# Designing a Minibinder Against a PsbP C-Terminal Domain-Containing Protein

The site on this target poses a mixed chemical problem. An aromatic and greasy patch lies among charged side chains of both signs, beside a glycine-rich loop that offers mostly backbone. A binder must bury nonpolar surface, pair its charges with the right partners and still sit close to the loop.

The target is a PsbP C-terminal domain-containing protein from an unclassified member of the Bacillota, and the binder is a 68-residue minibinder. Every structure and every outcome below comes from computation; nothing was measured in a laboratory, so effects on binding are predictions.

Target sequence: MKRILIGWMAALSALLCACSAQTVWETVDGGCVPAEGGAAYAIRIALPQDAVEEVFAERGARQIYTQPGGGYEITTEILDAAPAAAIVRRLSGFDASALHVYKSGGKDRPVWQFAWYAASDEGGRMYRCKVISDGSYCYALTVSVPEGAGTSYDTMLTEVFSSMELQPV

Starting binder sequence: MKELKVKIEGKEYDFDELLELLKKTSKNAAEWLKRKKDNINDETLKDIKAFVRSVKVLFSEDVEAKLE

Modelled complex:
């Protein structure tokens, strides 16, 4: 039933009328919150319905969500501000010169986006990252998928990254 | 057997042309593609398409911002 609400069959069922409440489902929200006395914003994202939050003894400025069965991994984290090159190196393990780092946003709210491949003993993964800086902190969203997944995650990637929002605390 | 063809913004690239494009934009992606040279098939094609799309989405967001 929940899968049906994302299908455009609901649009064909627009004959349901003014109630449309039938398709009003809370988005499964994710993200992370800053430590007390820290950053001014929390990160909020929309999660895929099958996301499982990694449970930690203490919740903090970093949250990880995984797909059962070894699929995607979604991480949100709040970091001390640093130059773009340092943040790219910290998050990806690569020099910024080895990646295509797309920079946008204004002087007060720079945005950095980059993607990379990295292998481990468990296999290769494709990574995509978006960072928003407020001058004092960096707010990062990183999503990875296993090599070999093909285009299976393209829609999920688009939806998760477009949902990224900084919410005042 | 089958030759790789990837179309990006209306331009078609074979393997060597795509590799040269990635060397200019992301050495990390270029090295990944280079490793696929002797294993181009339907499975790796999907990965190439998806990863190039990730890089292209970053470029497309760039291009889209300029057009508006």
């Amino acid at each position: 039933m929940k899968r049906i609400l994302i299908g455009w069959m609901a649009a064909l069922s627009a004959l349901l009328c003014a109630c449309s409440a039938q398709t009003v489902w809370e988005t499964v929200d994710g993200g992370c919150v800053p430590a007390e006395g820290g950053a001014a914003y929390a990160i909020r994202i929309a999660l895929p319905q099958d996301a499982v939050e990694e449970v930690f003894a203490e919740r903090g400025a970093r949250q990880i969500y995984t797909q059962p069965g070894g699929g995607y991994e979604i991480t949100t984290e709040i970091l001390d501000a640093a130059p773009a090159a340092a943040i790219v190196r910290r998050l990806s393990g690569f020099d910024a010169s080895a990646l295509h780092v797309y920079k946008s946003g204004g002087k007060d709210r720079p945005v950095w986006q980059f993607a990379w491949y990295a292998a481990s003993d468990e296999g290769g993964r494709m990574y995509r990252c978006k960072v928003i800086s407020d001058g004092s902190y960096c707010y990062a969203l990183t999503v990875s998928v296993p090599e070999g997944a093909g285009t299976s995650y393209d829609t999920m990637l688009t939806e998760v990254f477009s949902s990224m929002e900084l919410q005042p605390v | 057997m089958k030759e790789l063809k990837v179309k990006i913004e209306g331009k078609e690239y074979d393997f060597d042309e795509l590799l040269e494009l990635l060397k200019k934009t992301s050495k990390n992606a270029a090295e990944w593609l280079k490793r696929k040279k002797d294993n181009i098939n339907d499975e790796t094609l999907k990965d190439i398409k998806a990863f190039v799309r990730s890089v292209k989405v970053l470029f497309s967001e760039d291009v889209e911002a300029k057009l508006e």

In the starting model, the binder's helix 2 and helix 3 supply most of the contacts. Trp32 and Phe51 cover the target's Tyr117 and Met126, and Phe51 also reaches Trp116. Lys36 pairs with the target's Glu147, and Arg53 with its Asp154. Asp47 hydrogen-bonds to the backbone of the loop at Gly148, Ala149 and Gly150. Near the start of helix 2, Thr25, Lys27 and Asn28 make backbone hydrogen bonds to the target's His100 and Ala98.

## Step 1: W32M

Trp32, on helix 2, packs against the target's Tyr117 and Met126 and hydrogen-bonds to its Glu147. The substitution puts a flexible, nonpolar methionine there. By the score, the variant is far inferior to the starting design, which remains the best design so far. Met32 still touches Tyr117 but loses Met126 and the hydrogen bond to Glu147. A likely reason is that methionine has neither the broad aromatic surface nor the polar N–H group of tryptophan.

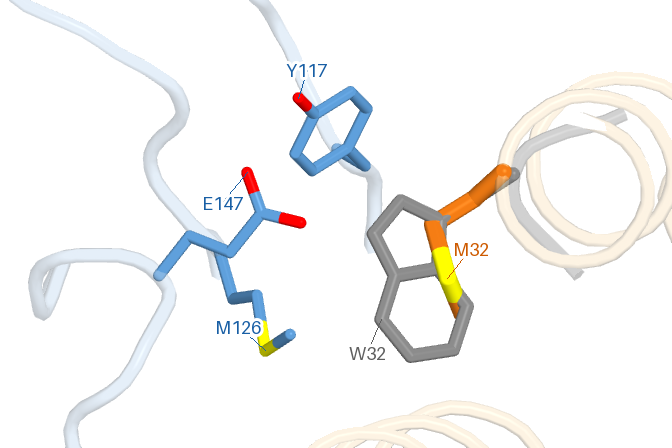
W32M, with the old side chain in gray, the new one in orange and the target's Tyr117, Met126 and Glu147 in blue. Throughout, dashed lines are the polar contacts of just the one model drawn; the text goes by what most predictions agree on, which may be fewer bonds.

## Step 2: T25I and A50N

Two substitutions come together. Thr25, at the end of helix 1, makes a backbone hydrogen bond to the target's His100; Ala50, on helix 3, packs on its Thr151. The pair ranks worse than the best design so far, which is kept. Ile25 retains the backbone bond and adds packing on His100, while Asn50 gives up Thr151 for slight contact with Gly150 and Asp154. The binder's Ser26 and Ser54 also gain hydrogen bonds, to the backbone of Ala98 and to Arg128. The contacts do not settle the cause, and the two effects cannot be separated.

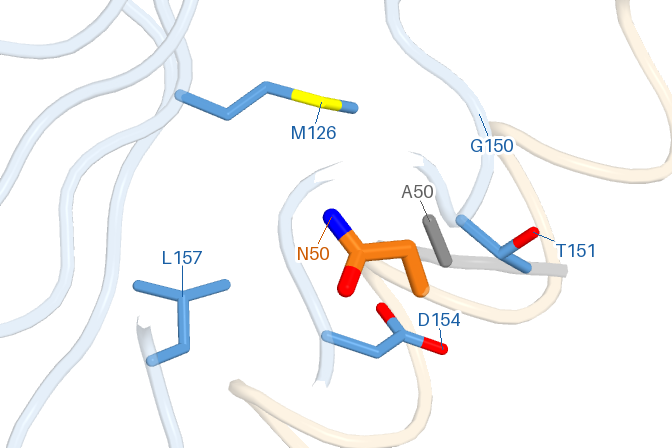
A50N, shown with the target's Met126, Gly150, Thr151, Asp154 and Leu157.

## Step 3: R35K

Arg35, on helix 2, hydrogen-bonds to the target's Tyr117. Lysine keeps the positive charge in a different shape. The variant ranks about level with the best design so far, and the substitution is not carried forward. Lys35 makes no steady contact with the target, so the hydrogen bond to Tyr117 seems to add little to the predicted binding.

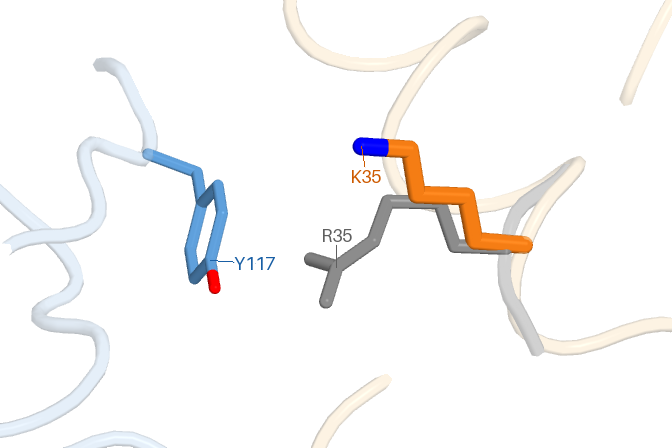
R35K, shown with the target's Tyr117.

## Step 4: K27R and N28R

These neighbours open helix 2. Both make backbone hydrogen bonds to the target's Ala98, and Lys27 packs on it too. Asn28 also packs on Leu99 and Trp116, and its side chain hydrogen-bonds to the backbone of Tyr117. With arginine at both positions, the variant ranks far lower, and the best design so far stands. The model no longer places the binder reliably, so there are no new contacts to read. Arginine is much larger than asparagine and carries a charge, which may not suit Asn28's close-packed position, but the pair was not split to test this.

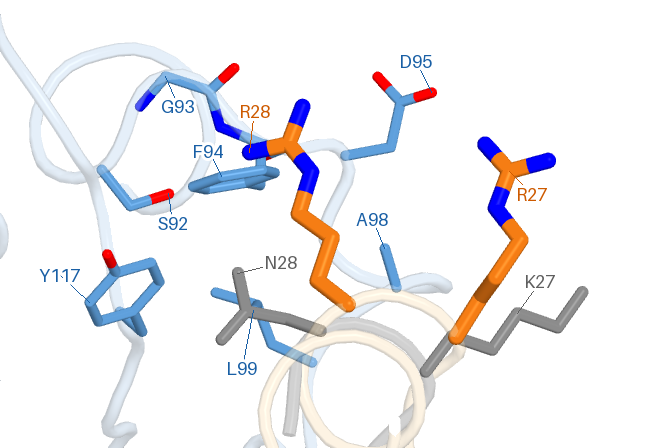
K27R and N28R, laid onto the earlier design's pose, with the target's Ser92, Gly93, Phe94, Asp95, Ala98, Leu99 and Tyr117.

## Step 5: E43Q

Glu43, near the start of helix 3, has no steady contact with the target. Glutamine is nearly the same size but neutral. This variant is superior by the score and becomes the best design so far. The side chain of Gln43 now hydrogen-bonds to the backbone of the target's Gly148. Elsewhere, Lys56 gains a backbone hydrogen bond to His100 but lies near the like-charged Arg128, and Leu58 loses its packing on Gln113. Losing a negative charge close to the loop that also holds Glu147 may help.

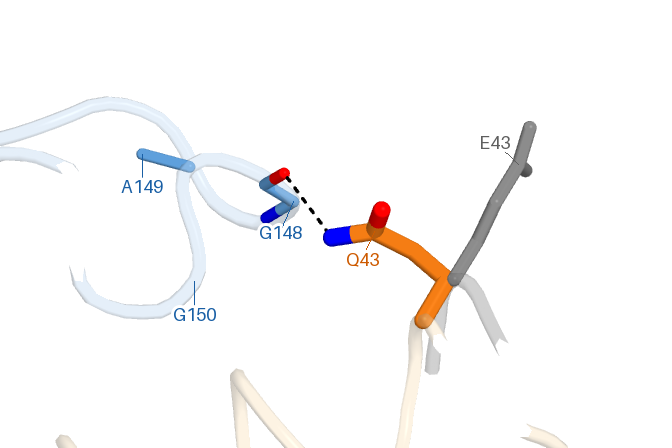
E43Q, shown with the target's Gly148, Ala149 and Gly150.

## Step 6: T25Y

In the current model, Thr25 both makes its backbone hydrogen bond to the target's His100 and packs on that residue. Tyrosine brings a large aromatic ring. The result ranks far worse, and the best design so far is unchanged. Tyr25 keeps both contacts, and Arg35 regains a hydrogen bond to Tyr117. However, Phe51 loses Ala115, and Lys56 loses its backbone bond to His100. The ring may simply be too bulky here, disturbing the fit of its neighbours.

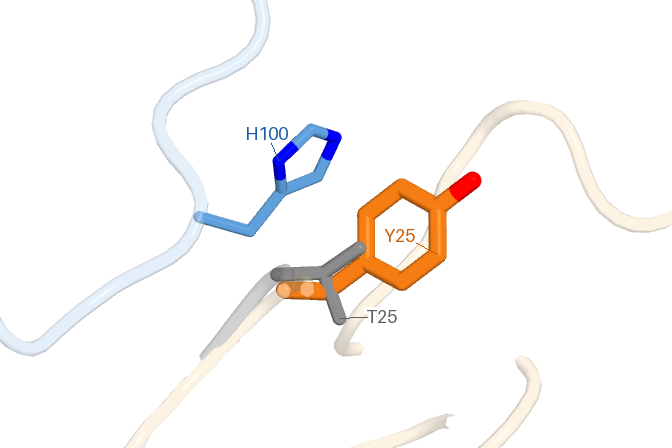
T25Y, shown with the target's His100.

## Step 7: F51W

Phe51, on helix 3, packs on the target's Ala115, Trp116, Tyr117 and Met126. Tryptophan is also aromatic, but larger. By the score the variant is far inferior, so Phe51 stays in the best design so far. Trp51 touches the same four residues, yet Thr25 loses its backbone hydrogen bond to His100, and Asp47 now lies near the like-charged Glu147. The extra size may push the binder slightly out of place.

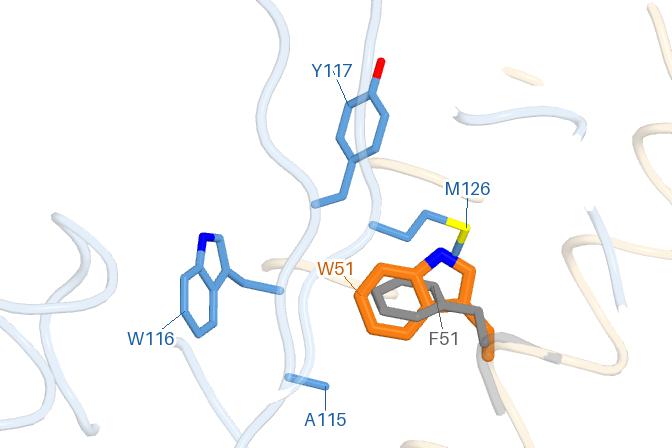
F51W, shown with the target's Ala115, Trp116, Tyr117 and Met126.

## Step 8: V55S

Val55, on helix 3, makes only slight contact with the target's His100 and Ala115. Serine is smaller and polar. The variant ranks far lower, and the best design so far holds its place. The model gives no trustworthy position for the binder, so contacts cannot be compared. The drop is larger than Val55's slight contacts would suggest; lost nonpolar bulk is one possible reason.

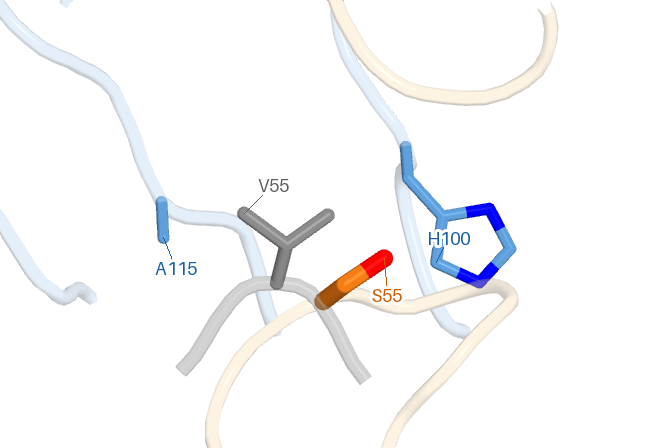
V55S, laid onto the earlier design's pose, with the target's His100 and Ala115.

## Step 9: V55A

The same valine is now replaced by alanine, which is smaller but still nonpolar. This too ranks far worse, and the best design so far keeps Val55. Ala55 has the same slight contacts with the target's His100 and Ala115, but the whole binder shifts: Thr25 no longer packs on His100, nor Phe51 on Ala115. Since alanine is not polar, side-chain size probably matters at this position.

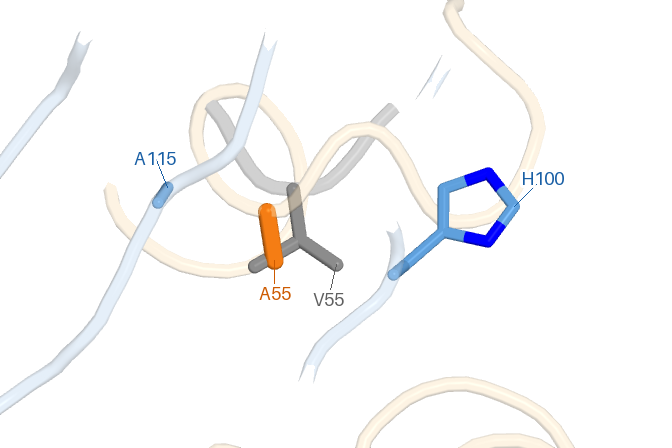
V55A, shown with the target's His100 and Ala115.

## Step 10: T25Q and S54Y

Thr25 bonds through its backbone to the target's His100 and packs on it, while Ser54, on helix 3, lies lightly against Ala115 and Arg128. Together, the two substitutions rank worse than the best design so far, which is retained. Gln25 keeps both contacts with His100, and Tyr54 packs on Met126 and Leu157. Leu58 also regains Gln113, but Phe51 loses Ala115. New contacts evidently do not guarantee a better score, and neither substitution can be blamed alone.

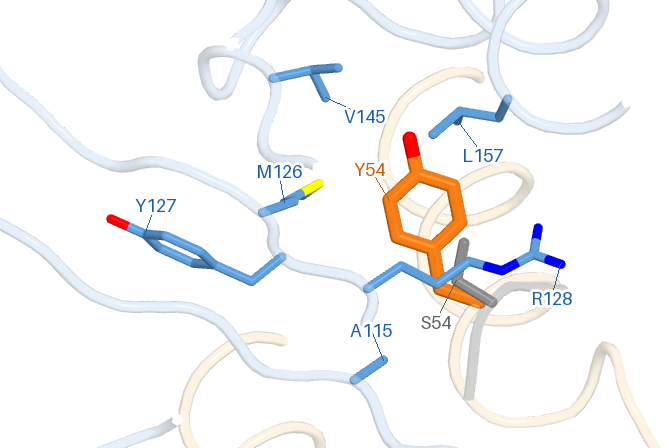
S54Y, shown with the target's Ala115, Met126, Tyr127, Arg128, Val145 and Leu157.

## Step 11: S26V

Ser26, in the loop before helix 2, packs on the target's Leu99 and His100. Valine is bulkier and has no hydroxyl group. The substitution is far inferior by the score, and the best design so far remains in place. No dependable pose results, so the contacts cannot show why. Valine's added bulk or lost polarity may be poorly tolerated in this loop.

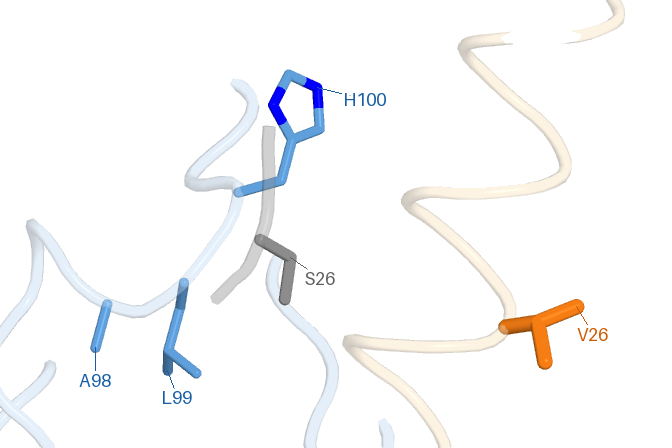
S26V, laid onto the earlier design's pose, with the target's Ala98, Leu99 and His100.

## Step 12: F51I

Phe51 again packs on the target's Ala115, Trp116, Tyr117 and Met126. Isoleucine is nonpolar but smaller, with no ring. It ranks far worse, leaving the best design so far as it was. Ile51 holds only Met126, and Thr25 loses its backbone hydrogen bond to His100. A branched aliphatic side chain probably cannot replace the flat ring's surface against the target's aromatic residues.

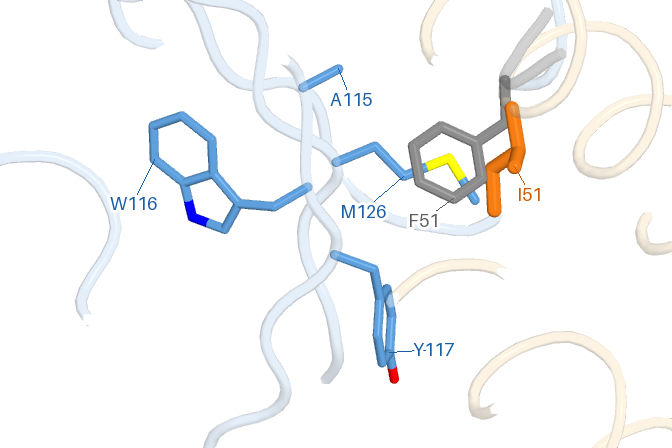
F51I, shown with the target's Ala115, Trp116, Tyr117 and Met126.

## Step 13: K56L

Lys56, near the end of helix 3, makes a backbone hydrogen bond to the target's His100 while its positive charge lies close to Arg128. Leucine is nonpolar and uncharged. The variant ranks better and becomes the best design so far. Leu56 only grazes His100, but Val57 now packs on Tyr102 and Gln113. Phe51 loses Ala115, and Phe59 loses Tyr102. Relief from the repulsion with Arg128 is a plausible reason.

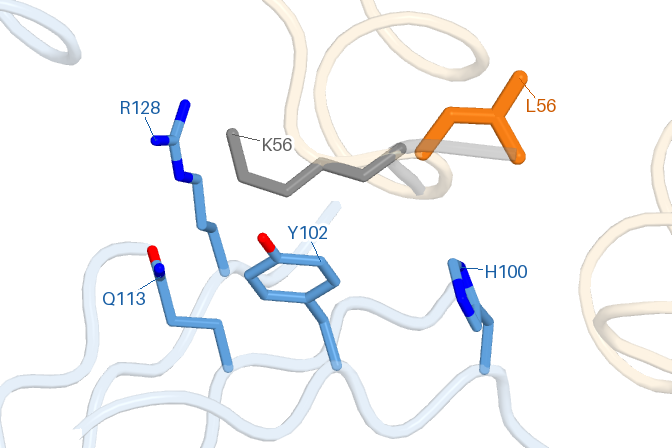
K56L, shown with the target's His100, Tyr102, Gln113 and Arg128.

## Step 14: V57P

Val57, in the loop after helix 3, packs on the target's Tyr102 and Gln113. Proline is also nonpolar, but its ring restricts the backbone. The variant is inferior by the score and is set aside in favour of the best design so far. Pro57 keeps Tyr102 and loses Gln113, while Leu56 gains packing on His100 and Leu58 on Tyr102. The lost contact may contribute, though these gains leave the result only partly explained.

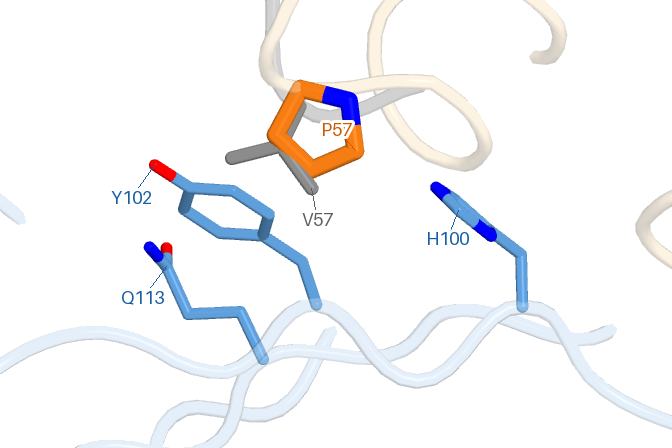
V57P, shown with the target's His100, Tyr102 and Gln113.

## Step 15: K49I

Lys49, on helix 3, packs on the target's Thr151. Isoleucine removes the charge and keeps a nonpolar side chain. The score barely separates this variant from the best design so far, which is kept. Ile49 packs on Thr151 just as lysine did, so a charge appears unnecessary here.

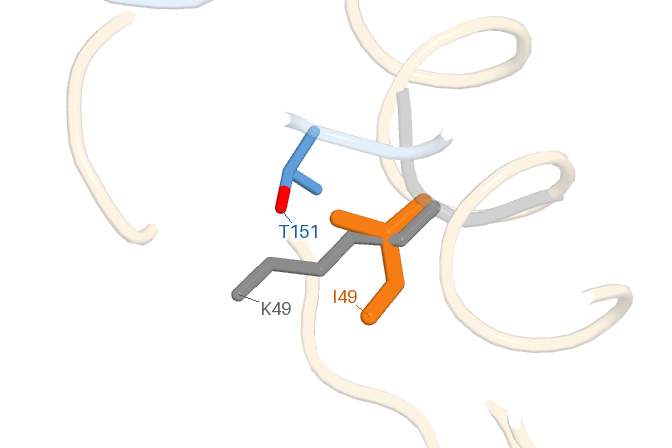
K49I, shown with the target's Thr151.

## Step 16: T44V and S54D

Thr44, on helix 3, has no steady contact with the target, and Ser54 only lightly meets its Ala115 and Arg128. The paired substitutions rank higher, and both are carried into the new best design so far. Asp54 packs on Arg128 and forms a salt bridge with it; Val44 still touches nothing steadily. Gln43 also packs on Gly148, and Phe51 regains Ala115, while Ala50 loses Thr151. The pairing of opposite charges at Arg128 is the likeliest reason, but T44V was not tested apart from it.

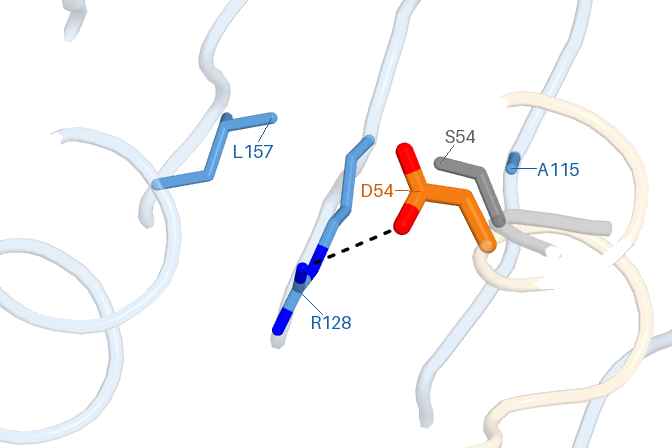
S54D, shown with the target's Ala115, Arg128 and Leu157.

## Step 17: R53P

Arg53, on helix 3, forms a salt bridge with the target's Asp154, although it also lies near the like-charged Arg128. Proline has no charge and fits poorly within helices. The variant ranks worse, and the best design so far retains Arg53. Pro53 has no steady contact; Ala50 gains Gly150 and Thr151, but Val57 loses Gln113. The missing salt bridge probably matters, though strain in the helix could contribute.

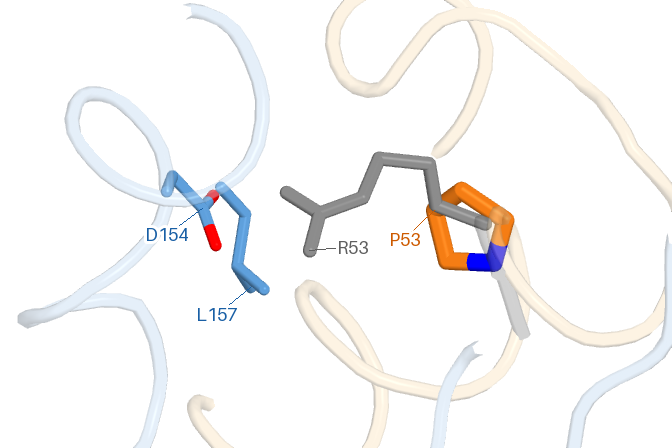
R53P, shown with the target's Asp154 and Leu157.

## Step 18: T25E and Q43E

Thr25 makes its backbone hydrogen bond to the target's His100, and Gln43 hydrogen-bonds to the backbone of Gly148 and packs on it. With glutamate at both positions, the design is inferior by the score, and the best design so far survives. Glu25 adds a hydrogen bond to His100 and packs on it. Glu43 still packs on Gly148 but loses its hydrogen bond. Val57 gives up Tyr102 and Gln113, which Leu58 takes over. The loss at position 43 agrees with step 5, but the pair cannot be untangled.

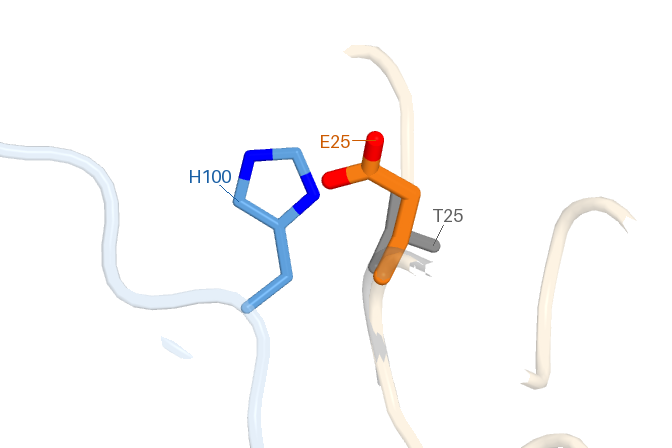
T25E, shown with the target's His100.

## Step 19: E9R

Glu9, in a loop of the binder, has no steady contact with the target. Arginine reverses its charge. The variant ranks lower, and the best design so far is unchanged. Arg9 also makes no steady contact. Elsewhere, Lys46 loses Gly150, and Leu58 replaces Val57 on Tyr102 and Gln113. These shifts do not clearly explain the result.

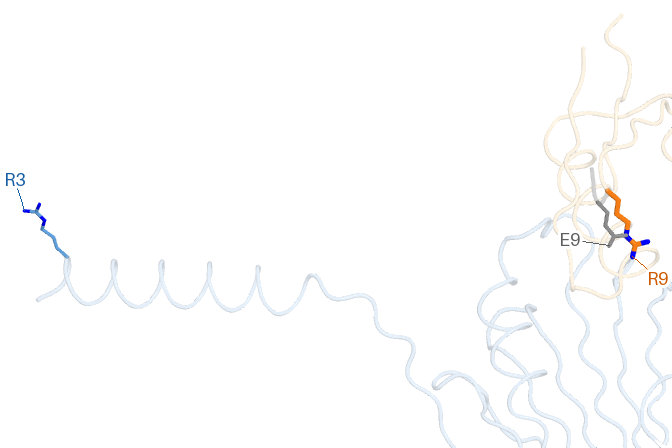
E9R, shown with the target's Arg3.

## The final design

The overall best is the design from step 16, which carries E43Q, K56L, T44V and S54D. By the score, it is far superior to the starting design, and its predicted interface is modelled with confidence.

Final binder sequence: MKELKVKIEGKEYDFDELLELLKKTSKNAAEWLKRKKDNINDQVLKDIKAFVRDVLVLFSEDVEAKLE

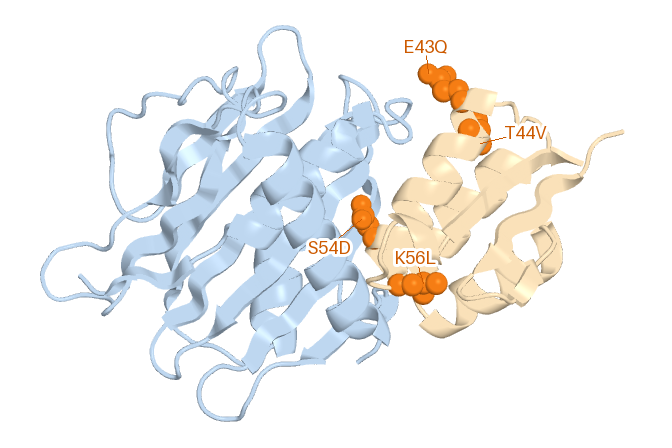
The whole final complex, with the target in pale blue, the binder in pale orange and the side chains that differ from the start as orange spheres.

## What this target wants from a binder

The predictions favor an aromatic core. Position 51 wants phenylalanine: both a larger ring and a ringless side chain rank far worse. Position 32 wants tryptophan, which covers Tyr117 and Met126 and hydrogen-bonds to Glu147, at least when compared with methionine. Position 55 wants valine's nonpolar bulk, despite its slight contacts.

Charges should answer the target's own. Near Arg128, an aspartate at position 54 is favored, though it was tested only alongside T44V, and a lysine at position 56 is best avoided. Arg53 suits Asp154, with the caution that only proline was tried in its place. Lys36 pairs with Glu147 but was never varied. By the glycine-rich loop, neutral glutamine at position 43 is favored over glutamate.

Where helix 1 gives way to helix 2, the predictions favor restraint. Threonine at position 25 outranks every design that replaces it, though only tyrosine was tried alone. Serine at position 26 should not become valine, and arginines at positions 27 and 28 together are best avoided. Val57 is preferred to proline, while positions 35 and 49 tolerate the changes tried. Above all, an added contact is no promise of a better design: it helps only if the rest of the interface stays in place.